# Side-chain replacements in a minibinder against RsfS

## The starting interface

The starting design was a 63-residue minibinder directed at the bacterial ribosomal silencing factor RsfS. Structures were modelled, and every gain, loss or retention of binding was assessed by computation rather than measured.

Target sequence: MGPSESPGGKVVIDLDSLEKVRIIASTVRDKKAKDVTVLELKEISIITDYFVVCSGESTTQVRAIVDHIEERLRSQGFRPAGVEGYRNSQWILMDFGDVIVHVFEDETRKFYTIEKLWLDAPRIEI

Starting binder sequence: RRFPYMLRFMKQEAKELAAGNEEAEKALEEVEKLAEELEEDEEEDEEIFQKFFDLLDFLKKLQ

Predicted starting complex, target first:
Amino acid sequence: MGPSESPGGKVVIDLDSLEKVRIIASTVRDKKAKDVTVLELKEISIITDYFVVCSGESTTQVRAIVDHIEERLRSQGFRPAGVEGYRNSQWILMDFGDVIVHVFEDETRKFYTIEKLWLDAPRIEI
Amino acid sequence: RRFPYMLRFMKQEAKELAAGNEEAEKALEEVEKLAEELEEDEEEDEEIFQKFFDLLDFLKKLQ
Repeated sequence: MGPSESPGGKVVIDLDSLEKVRIIASTVRDKKAKDVTVLELKEISIITDYFVVCSGESTTQVRAIVDHIEERLRSQGFRPAGVEGYRNSQWILMDFGDVIVHVFEDETRKFYTIEKLWLDAPRIEI
Repeated sequence: RRFPYMLRFMKQEAKELAAGNEEAEKALEEVEKLAEELEEDEEEDEEIFQKFFDLLDFLKKLQ
């Protein structure tokens, strides 16, 4: 998608990656997610443009966070290309293409420490 | 199979980081061979994940 030049449009059909990140971060905070971290992988990795990483205190909360993200982004016209880990909900990955969301139960996040692999990625304040 | 998305991401990232560096390409090849041997047992998915995690950590330090 090229740069948007639609100044009068009501609905942004082509949300940029950072706007998706803002919606996701707001959504997880509404569900009391902890330690919300945004990694900018653009120009560093071929995988995606952003990781959004957050924690829930239980698998029930992790699942609730993910369900809320799905609902909120679906209302914006976006569906994930894939979701992994929902059954156990210790670590759920949602692939939105240019944004990948990781929702962990607290102890699982500490165990896998996936953020260590991208210590070189800027953390974005949102 | 556990971690299908995350394993795919780590494999793609490792290939990109290793390209053009002989030491890195050898390390990637060795981890890929170990992973093939482990893939016959679904219970080894955690070890496969950890092998690629450690490989990426190593490759990023070579940068």

The binder's N-terminal loop and the beginning of helix 1 lay against the target's strands, around E84, W91 and L93. Further along, helix 1 met the target loop containing S45, I46 and I47. Helix 3 ran along target Y112, T113, K116 and L117. All replacements were made in the binder, each on the best design so far.

## Contacts with the target's strands

The first variant, F3->P, replaced a loop phenylalanine that rested against target W91 and Y112. Its predicted grip on the target was looser than that of the starting design. Proline touched target W91 and L93 but not Y112, and binder Y5 lost its hydrogen bonds to the backbone of target A81 and G82. The small ring probably could not span both target aromatics.

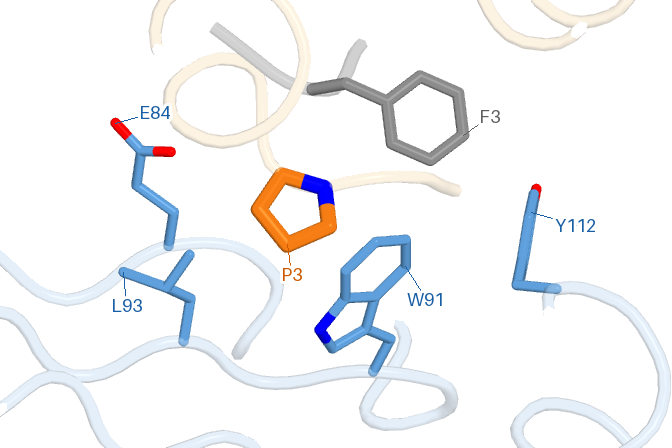
F3->P near target E84, W91, L93 and Y112, with the old side chain gray, the new one orange and target residues blue. The close-ups each come from a single predicted structure, whose polar contacts are dashed; the discussion ignores those that don't recur across predictions.

M6->Y changed a helix 1 methionine that contacted target W91, L93 and W118 and formed a backbone hydrogen bond with E84. In the prediction, this replacement seemed unfavorable to binding. Tyrosine kept the hydrogen bond and reached target F51, H102 and I114, but left W118. Despite its wider reach, the rigid, polar-tipped ring may have suited this largely hydrophobic site less well than flexible methionine.

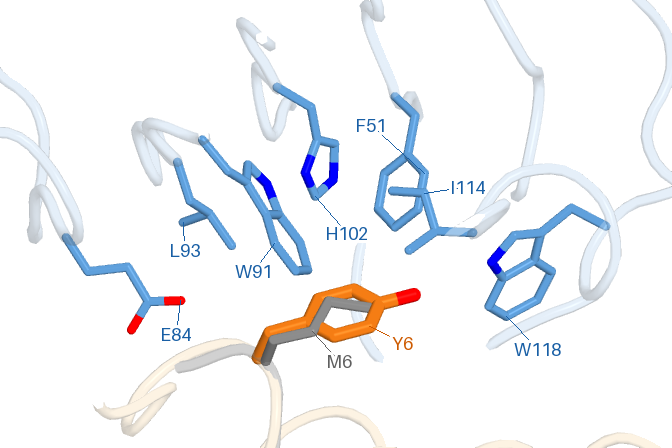
M6->Y with target F51, E84, W91, L93, H102, I114 and W118.

F3->R placed a positive charge at the position that bridged target W91 and Y112. The variant was predicted to be a worse binder than the starting design. Arginine lay against target E84 and W91 and hydrogen-bonded to the W91 backbone. Like proline, it missed Y112, suggesting that polar contacts did not compensate for the aromatic bridge.

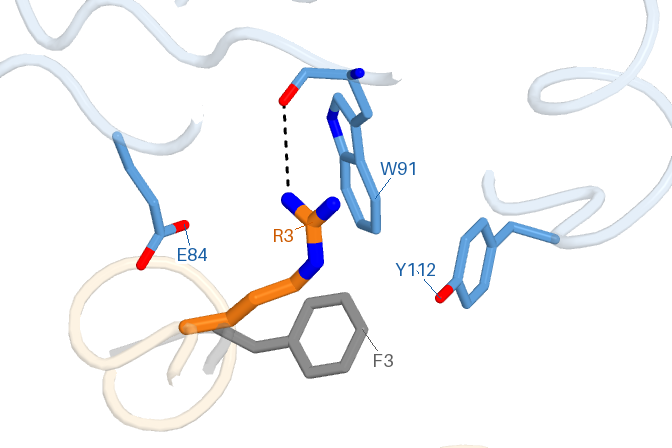
F3->R with target E84, W91 and Y112.

## The middle of helix 1 and the face of helix 3

Q12->D altered a helix 1 glutamine that only grazed target I46. The complex was predicted to form more readily, and this variant became the best design so far. Aspartate also made little contact, but neighboring binder E13 gained a hydrogen bond to the backbone of target I46, while binder Y5 lost its bond to G82. The benefit may have been indirect, through better seating of E13.

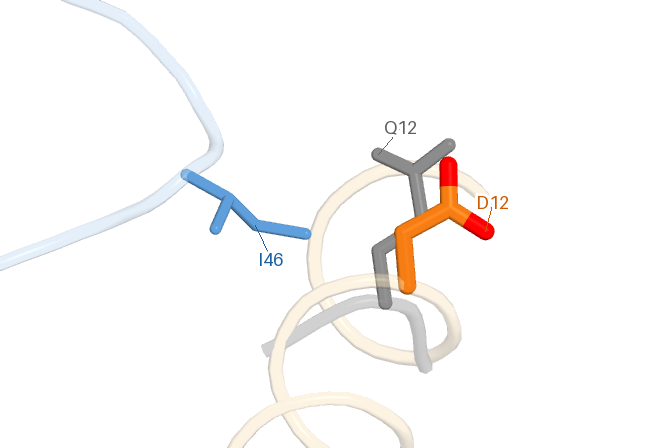
Q12->D beside target I46.

D57->F replaced a helix 3 aspartate that had formed a salt bridge with target K116 in the starting design but now only brushed K116 and L117. Predicted binding deteriorated sharply. Phenylalanine settled against target L117, and a hydrogen bond from binder R2 to target Y112 disappeared. Removing a negative charge near K116 may have mattered, although such marginal contacts did not explain so large a loss.

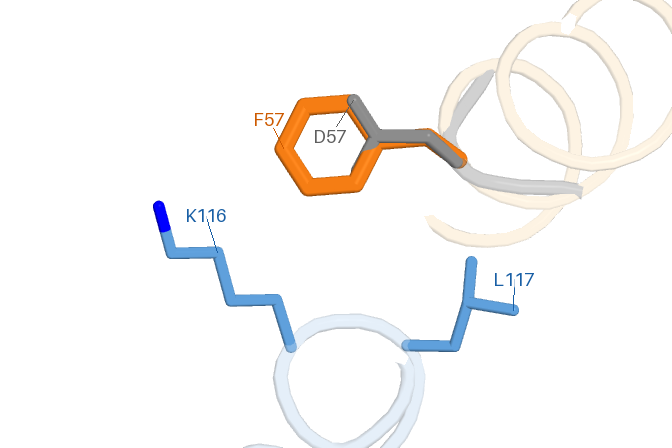
D57->F with target K116 and L117.

L56->Y enlarged a helix 3 leucine that sat against target L117. The variant's modelled grip was far looser than before. It could not be placed reliably on the target, so its contacts were unknown. The larger, more polar ring may not have fitted where leucine met leucine.

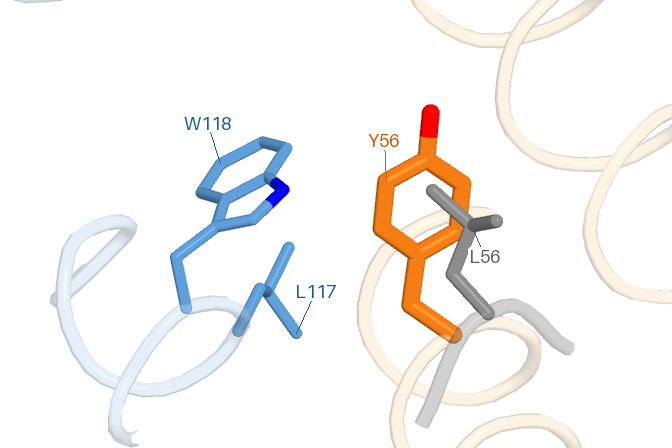
L56->Y near target L117 and W118.

## The binder's N-terminus

R2->P removed the loop arginine that hydrogen-bonded to target Y112. This replacement appeared inconsequential for predicted binding and was not kept. Proline lay against target E84, W91 and L93, binder F3 left W91, and binder R1 took over the bond to Y112. The loop apparently rearranged in a way that offset the loss.

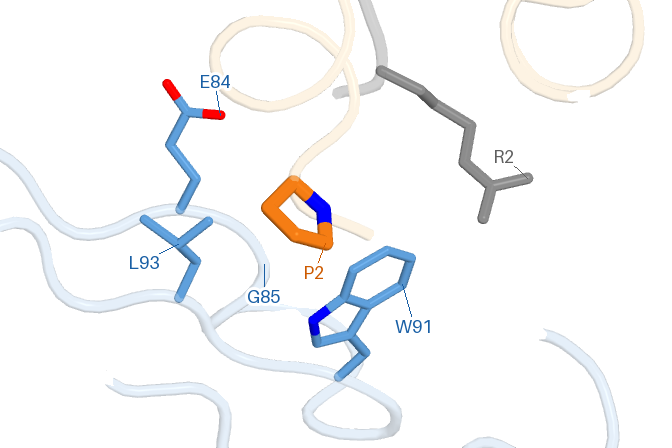
R2->P with target E84, G85, W91 and L93, the old binder overlaid on the new pose.

P4->H changed the proline at the beginning of helix 1, which touched target E84. The variant was predicted to be about as good a binder as the best design so far, which was retained. The histidine backbone hydrogen-bonded to E84, while binder M6 lost its corresponding bond. Unlike proline, histidine has a backbone NH to donate, and the exchange probably canceled out.

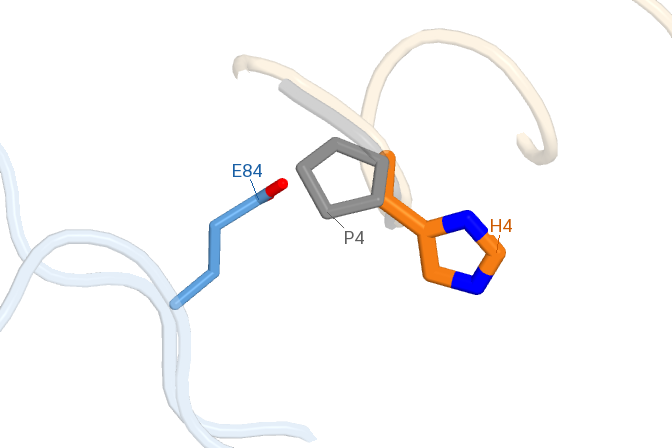
P4->H beside target E84.

## Polar contacts on helices 1 and 3

E13->R reversed the charge of a helix 1 glutamate that hydrogen-bonded to target S45 and the I46 backbone and also touched I47. The complex was expected to form much less readily. No dependable binding position emerged. Arginine is longer and donates hydrogen bonds, so it probably could not stand in for an acceptor at this loop.

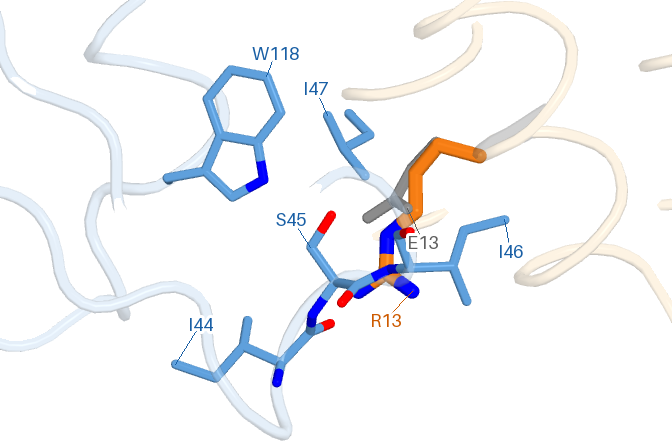
E13->R near target I44, S45, I46, I47 and W118, the variant overlaid on the earlier design's pose.

E13->Q kept the shape of that glutamate, with its bonds to target S45 and I46, but removed the charge. Predicted binding declined. Glutamine formed neither bond and only skimmed target I44 and S45, while binder F9 shifted from target L93 and I100 toward F51 and W118. The carboxylate itself therefore seemed to hold this part of the helix in place.

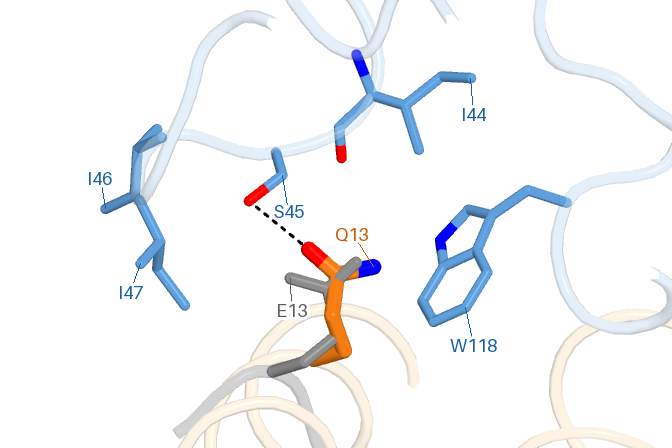
E13->Q with target I44, S45, I46, I47 and W118.

K60->I replaced a helix 3 lysine that lay along target L117 and hydrogen-bonded to its backbone. The computed grip was much looser than before, and the variant's placement was too uncertain to assign contacts. Isoleucine is short, branched and lacks an amino group, so it presumably could not reproduce lysine's combination of packing and hydrogen bonding.

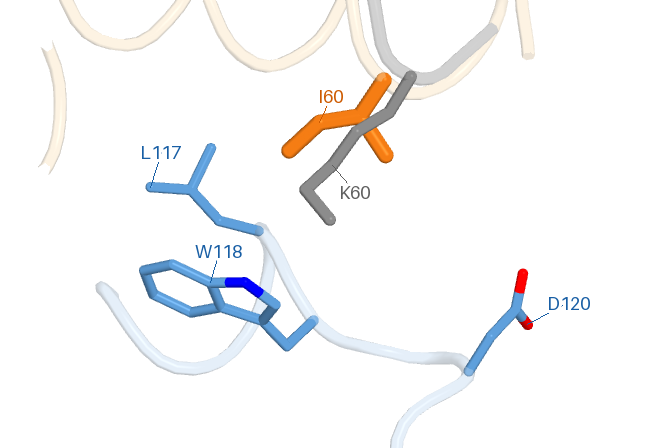
K60->I near target L117, W118 and D120.

## Along helix 1 and the preceding loop

Y5->L changed a helix 1 tyrosine that covered target G82, E84, L93 and D95 and hydrogen-bonded to the A81 backbone. The replacement appeared favorable to predicted binding and joined Q12->D in the best design so far. Leucine gave up target A81 and D95, added V83, and kept the other contacts, including a backbone hydrogen bond to E84. A compact nonpolar side chain probably fitted this strand surface more closely.

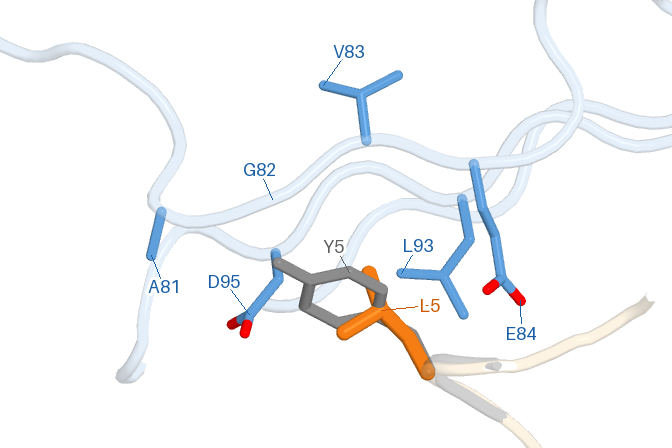
Y5->L with target A81, G82, V83, E84, L93 and D95.

E13->H substituted an imidazole for the carboxylate bonded to target S45 and I46. The variant was predicted to be a far worse binder than the best design so far. Histidine contacted target W118 instead of the S45 loop, and binder F53 lost contact with target K116. As with arginine and glutamine, loss of the acidic anchor was the likely cause.

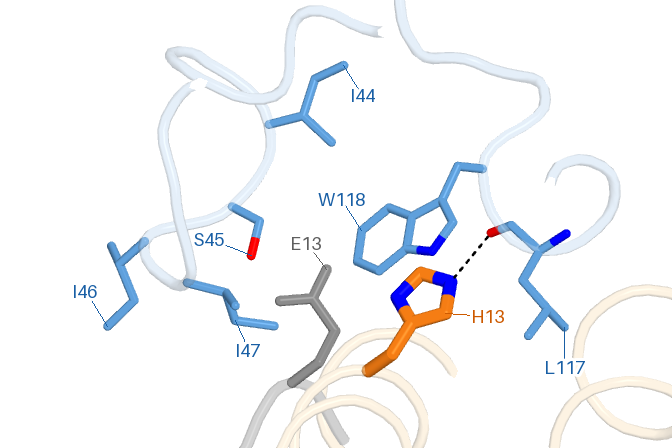
E13->H with target I44, S45, I46, I47, L117 and W118.

R2->V put a small branched residue in place of the arginine bonded to target Y112. The complex was predicted to form less readily. Valine made no persistent contact, binder F3 left Y112, and binder L5 left target G82 and V83. In contrast to R2->P, no neighbor took over the bond to Y112, which may account for the difference.

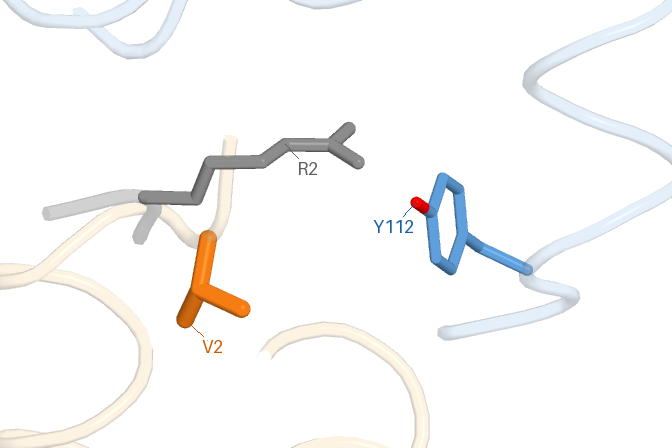
R2->V near target Y112.

P4->K introduced a positive charge where proline touched target E84. Predicted binding held roughly steady, and the replacement was not adopted. Lysine hydrogen-bonded to E84 through its backbone and formed no salt bridge. Together with P4->H, this suggested that the side chain here mattered little.

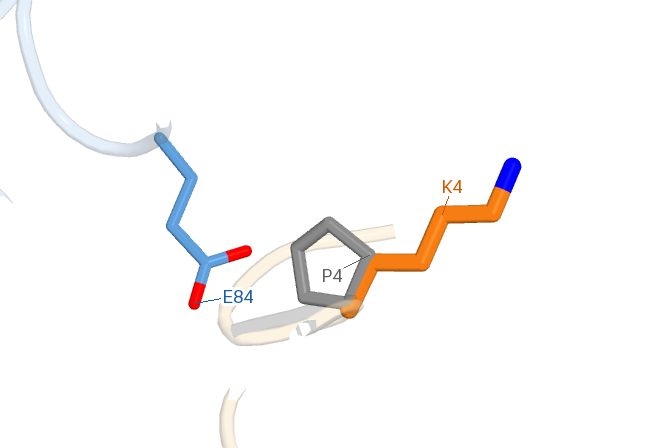
P4->K beside target E84.

F3->P was then tested on the design carrying D12 and L5, where phenylalanine still bridged target W91 and Y112. The predicted grip was again looser. Proline touched target W91 and L93, and binder R2 moved against W91 and Y112, but binder L5 lost target G82 and V83 and binder M6 lost its bond to E84. In both backgrounds, proline seemed to unsettle the beginning of helix 1.

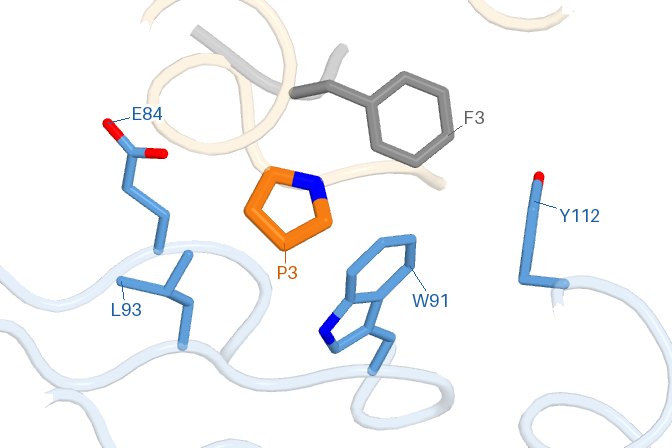
F3->P with target E84, W91, L93 and Y112.

E16->Y replaced a helix 1 glutamate that leaned on target I46. It seemed to make little difference to predicted binding and was not carried forward. Tyrosine touched the same residue and nothing new, suggesting that this contact needed no particular charge.

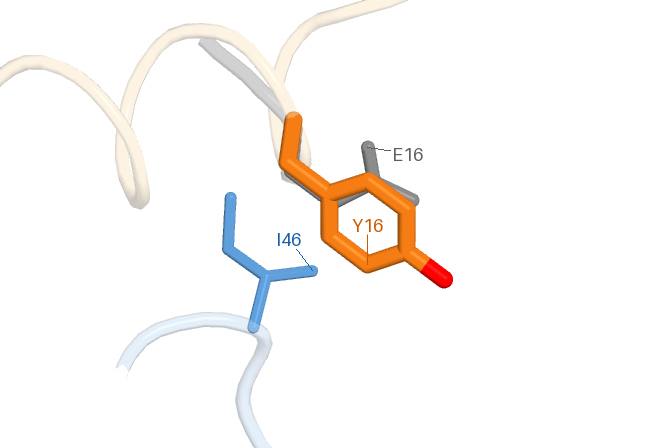
E16->Y beside target I46.

## The resulting interface

The best design overall carried Y5->L and Q12->D. It was predicted to bind far better than the starting design, and its interface was modelled with confidence.

Final binder sequence: RRFPLMLRFMKDEAKELAAGNEEAEKALEEVEKLAEELEEDEEEDEEIFQKFFDLLDFLKKLQ

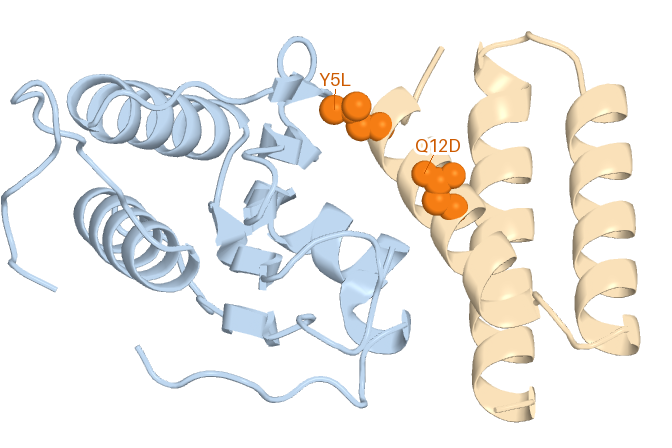
The whole final complex, with the target pale blue, the binder pale orange and side chains that differ from the start as orange spheres.

On the target's strands, the predictions favored nonpolar side chains of matched size: leucine over tyrosine at binder position 5, and methionine over tyrosine at 6. They favored phenylalanine at 3, bridging target W91 and Y112, with a nearby arginine bonded to Y112. Binder F9, F49 and F53 supplied further hydrophobic contacts but were not varied.

At the target's S45 loop, the predictions favored glutamate at binder position 13, with aspartate beside it at 12. Near target K116 and L117, they favored leucine at 56, aspartate at 57 and lysine at 60. Binder positions 4 and 16 tolerated the replacements tried. The changes to avoid, according to the predictions, were removing the carboxylate at 13, placing aromatic rings at 56 or 57, exchanging lysine for isoleucine at 60, and loosening the N-terminal loop's hold on target Y112.